# Side-chain substitutions in a nanobody directed at a STAS domain protein

The target was a STAS domain-containing protein from Pseudoalteromonas, and the sequence used may represent a single domain of it. The modelled binding site lay mainly on its β-strands, including the C-terminal strand, and extended onto neighbouring loops and a helix.

Target sequence: MEIVDLNFQFDKNNNRIVFNAECRLSSISQQKAVHSLLQYLSREHVSMFTLDMSVIEILDLSAELFIYQIVKLLKKNKDKCLIIRTNDQSYQQRKLIKNILKIDQNIQLEFV

Starting nanobody (VHH): EVQLAESGGGLVEPGGSLRLSCAASGRFFSIYNMGWGRQAPGKQRELVATILSNGNAFYVDSVKGRFTISRDNAKNTVYLQMNSLKPEDTAVYYCNAVAFLGDDDISDSWGQGTQVTVSS

Predicted structure:
């Protein structure tokens, strides 16, 4: 029996996605989880959801794409608000956040 | 920079209501995205409602339909009307203000909090 350790966690009760410090999502099992979560987040009753990026140290390309796919949900559906939880003022994390903010206006930051 | 002062917390029975207020001081209140977060014992603080500078309001599912966030830009005040309160709503409630002032300028403030206790 194989137990798949995801590099992110989903808190369904609060619609909160918590990324691990080393967030590599390119494997088939990680991508299956990404797809399932994206479909859940697209459902009409989910109006506010959180990306907790506060501990991220490493992102691969697939993890960046996952984040942009979530932002695309906001662009597609104006009734949704994305909360970005961040603890990092680093150039890299601020650069990603700045690029996200250019795409959509229904984004709020939550500083820890 | 904005300073935030919360009020309106208290002890209430399940099913009851409370109205929280957050007075903001400082310039340019109308450009701020405002919010209410809460922190229950042993948990991280989490935003539960936000009202953006354009007036659009959003809620987490656990409070949607029970809580209403609103703002009065003339009074520099944001409100949280909490109805049908449950014991799991017990927390310290914090007001939050965020403004995007430029490419690298983000203003972020939290208030000191007001306790809400829901118990029978």
């Amino acid at each position: 029996m194989e137990i798949v350790d995801l590099n992110f966690q989903f808190d369904k009760n609060n619609n909160r996605i918590v990324f691990n410090a080393e967030c590599r999502l390119s494997s088939i099992s990680q991508q299956k989880a990404v797809h399932s979560l994206l479909q859940y987040l697209s459902r009409e009753h989910v109006s506010m959801f959180t990306l907790d990026m506060s501990v991220i140290e490493i992102l691969d390309l697939s993890a960046e794409l996952f984040i942009y796919q979530i932002v695309k949900l906001l662009k597609k559906n104006k009734d949704k608000c994305l909360i970005i939880r961040t603890n990092d003022q680093s150039y890299q994390q601020r650069k990603l956040i700045k690029n996200i903010l250019k795409i959509d206006q229904n984004i709020q930051l939550e500083f820890v | 920079e904005v300073q935030l002062a919360e009020s309106g917390g208290g002890l209430v029975e399940p099913g009851g209501s409370l109205r929280l207020s957050c007075a903001a001081s400082g310039r340019f209140f109308s450009i701020y995205n405002m919010g209410w977060g809460r922190q229950a014992p042993g948990k991280q603080r989490e935003l539960v409602a936000t009202i953006l500078s354009n007036g659009n309001a959003f809620y987490v599912d656990s409070v949607k339909g029970r809580f209403t966030i609103s703002r009065d830009n003339a009074k520099n005040t944001v409100y949280l009307q909490m109805n049908s309160l449950k014991p799991e709503d017990t927390a310290v409630y914090y007001c939050n203000a965020v403004a995007f002032l430029g490419d690298d300028d983000i203003s972020d403030s939290w208030g000191q909090g007001t306790q809400v206790t829901v118990s029978s």

All structures and binding outcomes described here were predicted by computation, and none came from an assay. Residues are numbered sequentially along each chain, not by an antibody scheme. Each variant was compared with the parent sequence, meaning the best design at that point.

In the starting model, the binder's second complementarity-determining region (CDR2) lay against the target around Met48, Cys81 and Asn106. CDR3 reached the C-terminal strand and the helix bearing target Lys98 and Leu101, while framework residues added further contacts.

## 1. Leu52His

Leu52, in the binder's CDR2, rested against target Asn106. With histidine in its place, the nanobody was predicted to bind much more weakly. No reliable pose emerged, so the cause is uncertain, but a rigid, polar ring may fit poorly in a space suited to an aliphatic side chain.

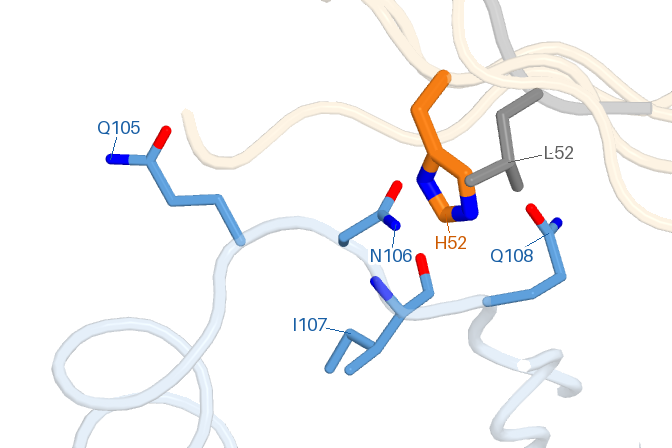
Leu52His is shown with target Gln105, Asn106, Ile107 and Gln108, with the old side chain gray, the new one orange and target residues blue. Only one of the repeated predictions is pictured each time, with dashes for its possible hydrogen bonds; the text counts only contacts that most of the models share.

## 2. Asp103Glu

This substitution lengthened an acidic CDR3 residue that only grazed target Lys98. Computed binding was essentially unchanged, and the parent sequence was retained. Glutamate lay against Lys98 and formed a salt bridge, while binder Trp110 lost its hydrogen bond to the backbone of target Phe111. The gain and loss may have cancelled.

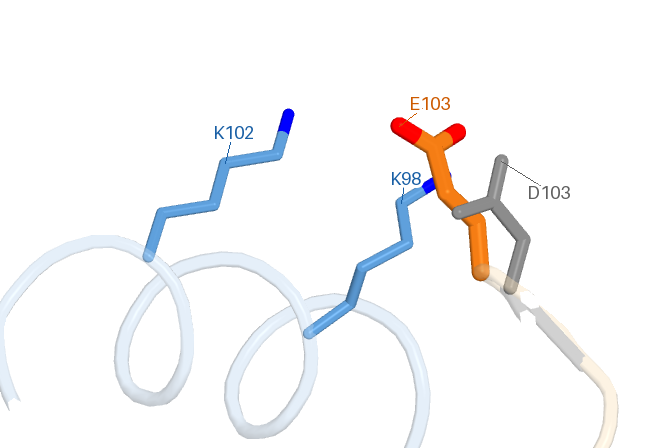
Asp103Glu is shown with target Lys98 and Lys102.

## 3. Thr50Ser

Thr50 of CDR2 hydrogen-bonded to target Gln108. Exchanging it for serine was predicted to weaken binding, and the complex could not be modelled with confidence. Serine keeps the hydroxyl but lacks the methyl group, which may have filled space or oriented the hydroxyl towards its partner.

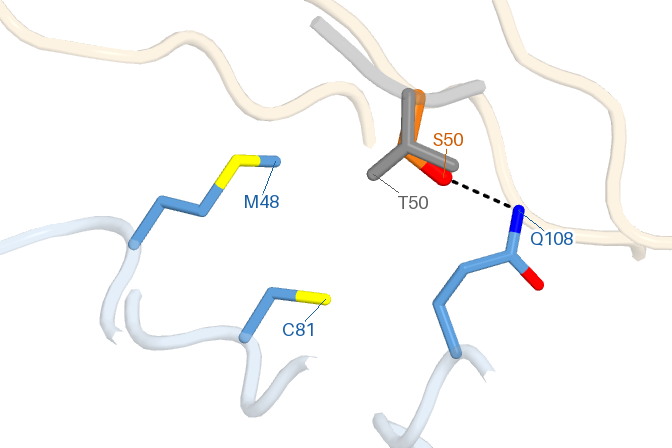
Thr50Ser is shown with target Met48, Cys81 and Gln108.

## 4. Phe100Leu

Leucine replaced CDR3 Phe100, whose ring touched target Leu101 and Leu109. Predicted binding stayed about the same, and the substitution was not kept. The leucine contacted Leu101 alone, suggesting that a smaller hydrophobic group served this patch about as well as an aromatic ring.

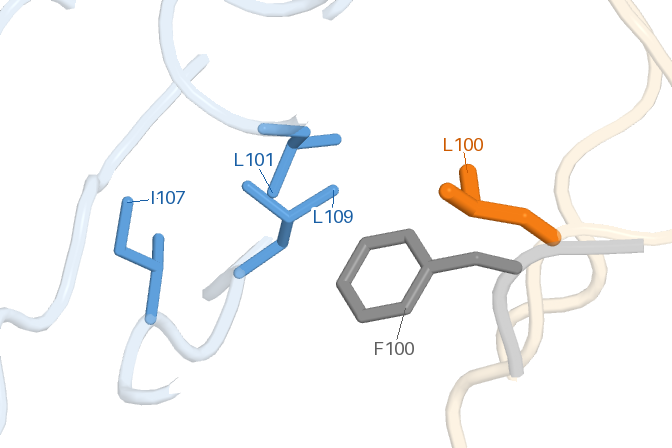
Phe100Leu is shown with target Leu101, Ile107 and Leu109.

## 5. Tyr59Ile

Tyr59 of CDR2 used its backbone to hydrogen-bond to target Ser47. When it became isoleucine, computed binding went down. There was no dependable pose to explain the loss, although a side chain branched at the β-carbon might have disturbed the local backbone.

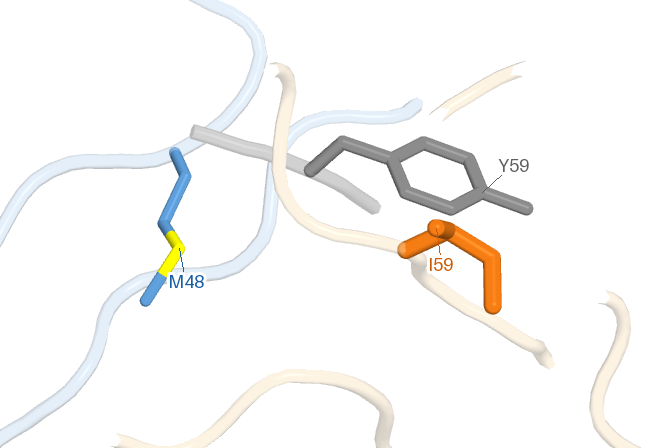
Tyr59Ile is shown with target Met48.

## 6. Leu52Tyr

Tyrosine was placed at CDR2 position 52, where leucine contacted target Asn106. The substitution was predicted to weaken binding greatly, and the binder could not be placed reliably. Together with the histidine result, this suggested that the site had little room for a flat, rigid ring.

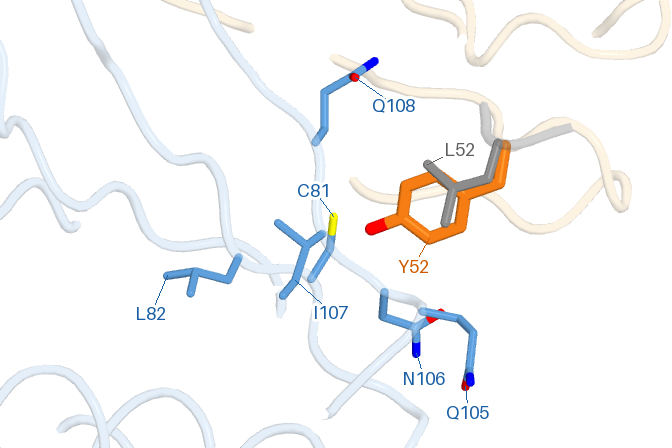
Leu52Tyr is laid onto the earlier design's pose, with target Cys81, Leu82 and Gln105 to Gln108.

## 7. Asn56Asp

Asn56, a CDR2 residue in marginal contact with target Asn106, was changed to aspartate. This variant was predicted to bind more weakly and gave no trustworthy pose. Because the two side chains are similar in shape, the added charge or the loss of the amide hydrogen-bond donor was a plausible cause.

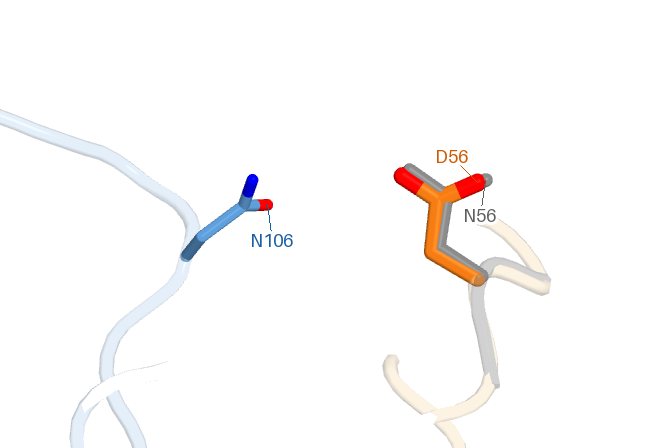
Asn56Asp is laid onto the earlier design's pose, with target Asn106.

## 8. Tyr59Asn

Asparagine replaced binder Tyr59, whose main chain bonded to target Ser47. Computed binding held level, leaving the parent sequence in place. Asn59 only brushed target Ser47 and Met48, and the hydrogen bond was absent. The aromatic ring thus seemed dispensable, and the earlier penalty probably reflected a property of isoleucine itself.

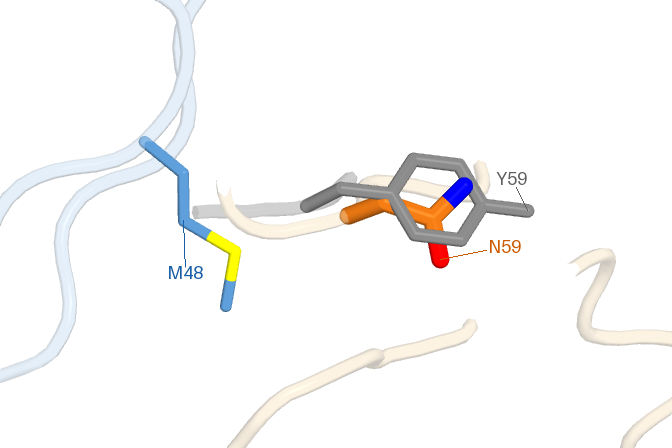
Tyr59Asn is shown with target Met48.

## 9. Asp105Ile

Asp105 of CDR3 lay at the edge of contact with target Arg94. Isoleucine at this position lowered computed binding and left the pose unresolved. The substitution may have removed a loose attraction to the arginine or altered the shape of the loop.

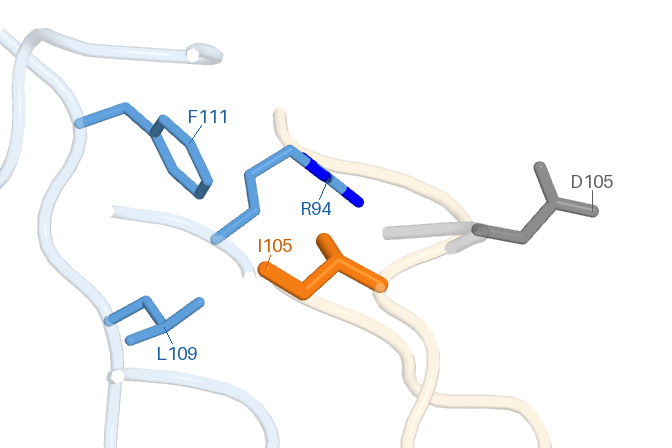
Asp105Ile is laid onto the earlier design's pose, with target Arg94, Leu109 and Phe111.

## 10. Val98Leu

Binder Val98, in CDR3, sat against target Gln108. The leucine variant was predicted to bind more weakly than the parent sequence, which was still the starting nanobody. No convincing pose was obtained, but the longer side chain may have fitted less well against the target's strand.

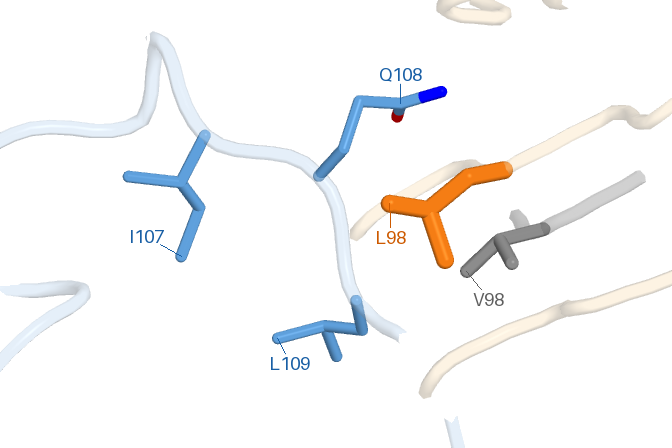
Val98Leu is shown with target Ile107, Gln108 and Leu109.

## 11. Asn96Tyr

Tyrosine replaced Asn96 at the base of CDR3, where the asparagine scarcely reached target Gln108 and Leu109. Computed binding went up, and this variant became the parent sequence.

Tyr96 lay against target Leu109 and Glu110 and hydrogen-bonded to the backbone of Leu109 and Phe111. Its greater reach probably let it bridge a gap to the strand's available main-chain groups. Elsewhere, binder Asn33 gained a hydrogen bond to the backbone of target Ile107, and binder Gln44 gained packing and a hydrogen bond with target Arg85. Binder Leu47 lost its backbone bond to target Glu110, and binder Val98 lost contact with Gln108, so the benefit may have included a wider adjustment of the interface.

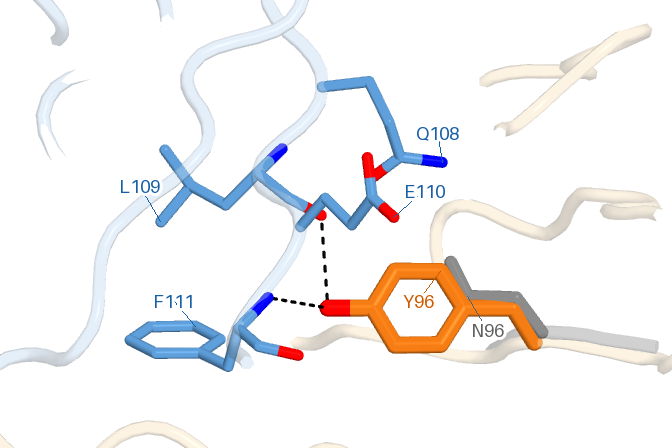
Asn96Tyr is shown with target Gln108, Leu109, Glu110 and Phe111.

## 12. Asp108Tyr

Binder Asp108, in CDR3, touched target Phe111. With tyrosine there, the nanobody was predicted to bind more tightly, and the substitution was carried forward alongside Asn96Tyr. The new ring contacted both Phe111 and target Asp88, although binder Gln44 lost its hydrogen bond to target Arg85. A neutral aromatic side chain was probably a better neighbour than a carboxylate for a phenyl ring and an acidic residue.

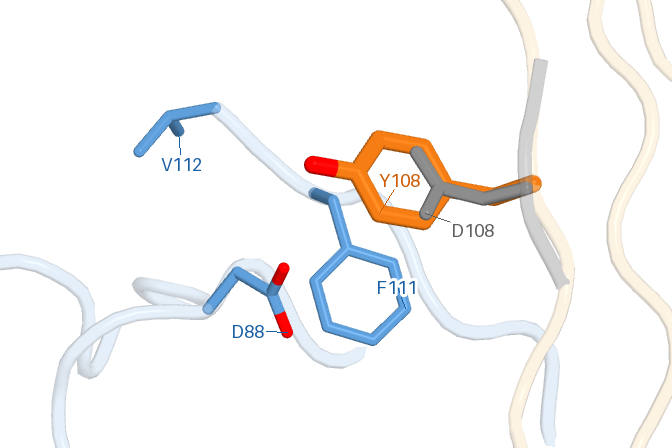
Asp108Tyr is shown with target Asp88, Phe111 and Val112.

## 13. Phe58Tyr

This substitution added a hydroxyl to CDR2 Phe58, which nestled among target Met48, Asp79, Lys80 and Cys81. It was predicted to strengthen binding greatly and joined the parent sequence.

Tyr58 kept those contacts, also touched target Ser47, and hydrogen-bonded to the backbone of target Lys78. The likely advantage was a polar anchor added to an already well-seated ring. Binder Ile106 also gained contact with target Leu109, whereas binder Leu47 and Thr50 lost their packing against target Ile83 and Met48, respectively.

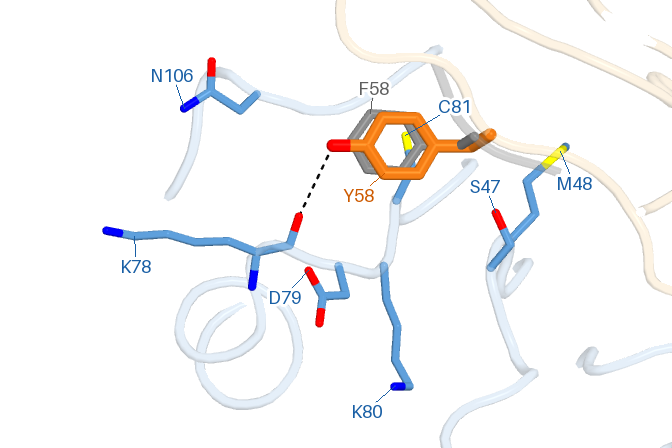
Phe58Tyr is shown with target Ser47, Met48, Lys78 to Cys81 and Asn106.

## 14. Tyr108Phe

In the current parent sequence, binder Tyr108 lay against target Asp88 and Phe111 and now also hydrogen-bonded to Asp88. On replacement with phenylalanine, computed binding fell sharply, so tyrosine was retained.

The ring still touched both residues but could no longer make the hydrogen bond, which pointed to the hydroxyl as an important donor to the carboxylate. Framework losses may have contributed, since binder Glu46 lost its salt bridge with target Arg16 and binder Lys64 its contact with target Ser47.

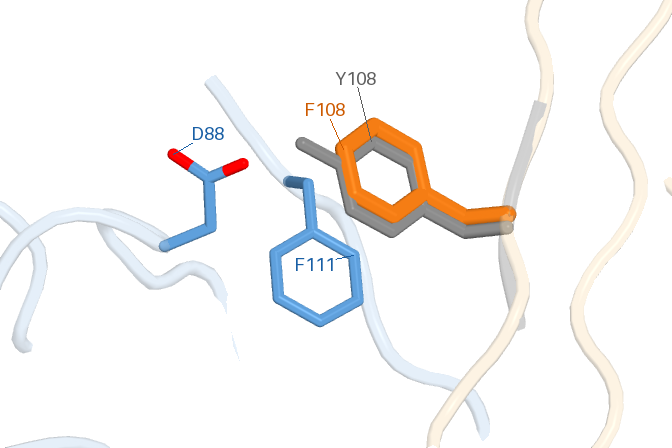
Tyr108Phe is shown with target Asp88 and Phe111.

## 15. Val98Leu

Val98Leu was tested again, now in a parent sequence where the CDR3 valine rested on target Leu109. It was once more predicted to weaken binding and was discarded. Leucine touched both Leu109 and target Phe111, and binder Tyr96 gained contact with target Gln108. These added contacts did not explain the decline, though valine's compact, β-branched shape may have suited the position better in both backgrounds.

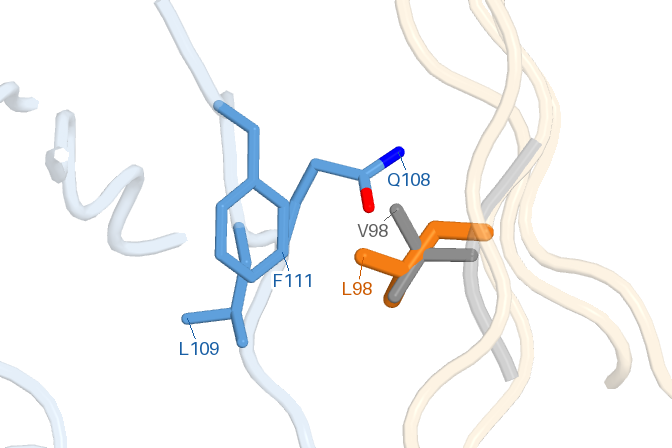
Val98Leu is shown with target Gln108, Leu109 and Phe111.

## 16. Tyr59Asn

Asparagine was introduced at CDR2 position 59 of the updated parent sequence, where tyrosine still made a backbone hydrogen bond to target Ser47. No appreciable change in binding was predicted, and tyrosine stayed. Asn59 preserved the bond, while binder Lys64 lost contact with Ser47. As before, the ring appeared to contribute little.

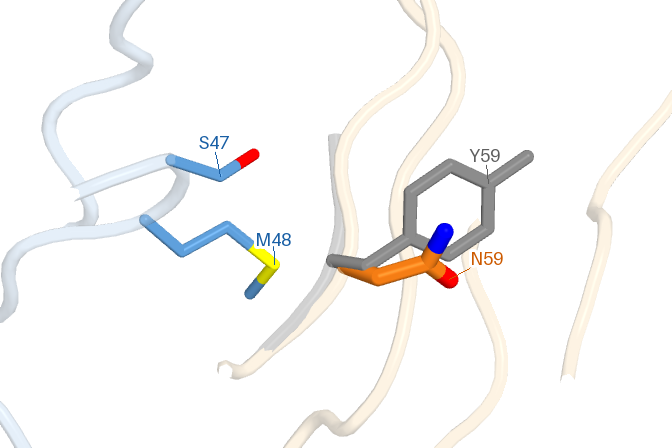
Tyr59Asn is shown with target Ser47 and Met48.

## The final design and what the predictions favor

The best design was variant 13, which combined Asn96Tyr, Asp108Tyr and Phe58Tyr. It was predicted to bind much more tightly than the starting nanobody, and its interface was modelled with confidence.

Final sequence: EVQLAESGGGLVEPGGSLRLSCAASGRFFSIYNMGWGRQAPGKQRELVATILSNGNAYYVDSVKGRFTISRDNAKNTVYLQMNSLKPEDTAVYYCYAVAFLGDDDISYSWGQGTQVTVSS

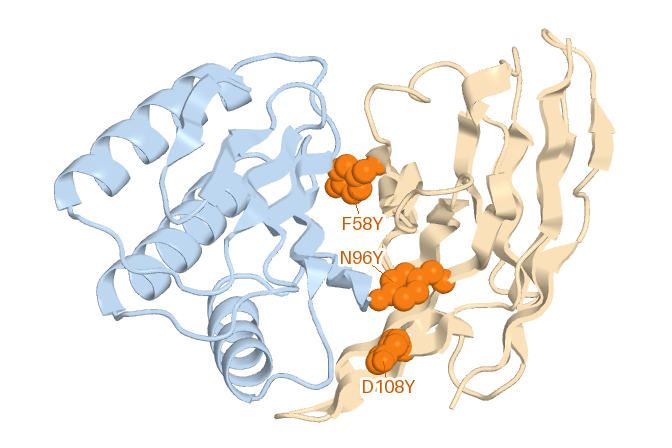
The final complex is shown with the target pale blue, the binder pale orange and the side chains that differ from the start as orange spheres.

The predictions favored tyrosine where a ring could lie on the target while its hydroxyl reached a polar partner. Binder Tyr58 engaged the loop backbone at target Lys78, Tyr96 the backbone of the C-terminal strand, and Tyr108 the acidic target Asp88 beside Phe111. At binder positions 58 and 108, phenylalanine gave much weaker computed binding despite similar packing.

Around these anchors, the models favored compact binder side chains: threonine at 50, leucine at 52 and valine at 98. Binder Asp104 formed a salt bridge with target Lys98, and framework Arg45, Glu46, Leu47, Asp61 and Trp110 supplied polar contacts, although none of these was varied. Glutamate at binder position 103, leucine at 100 and asparagine at 59 were tolerated without predicted benefit.

The predictions argued against histidine or tyrosine at binder position 52 most strongly, along with loss of the hydroxyl at 58 or 108. They also disfavored serine at 50, aspartate at 56, isoleucine at 59 or 105, and leucine at 98. Extra contact alone did not ensure tighter computed binding, which came from aromatic packing combined with well-placed hydrogen bonds.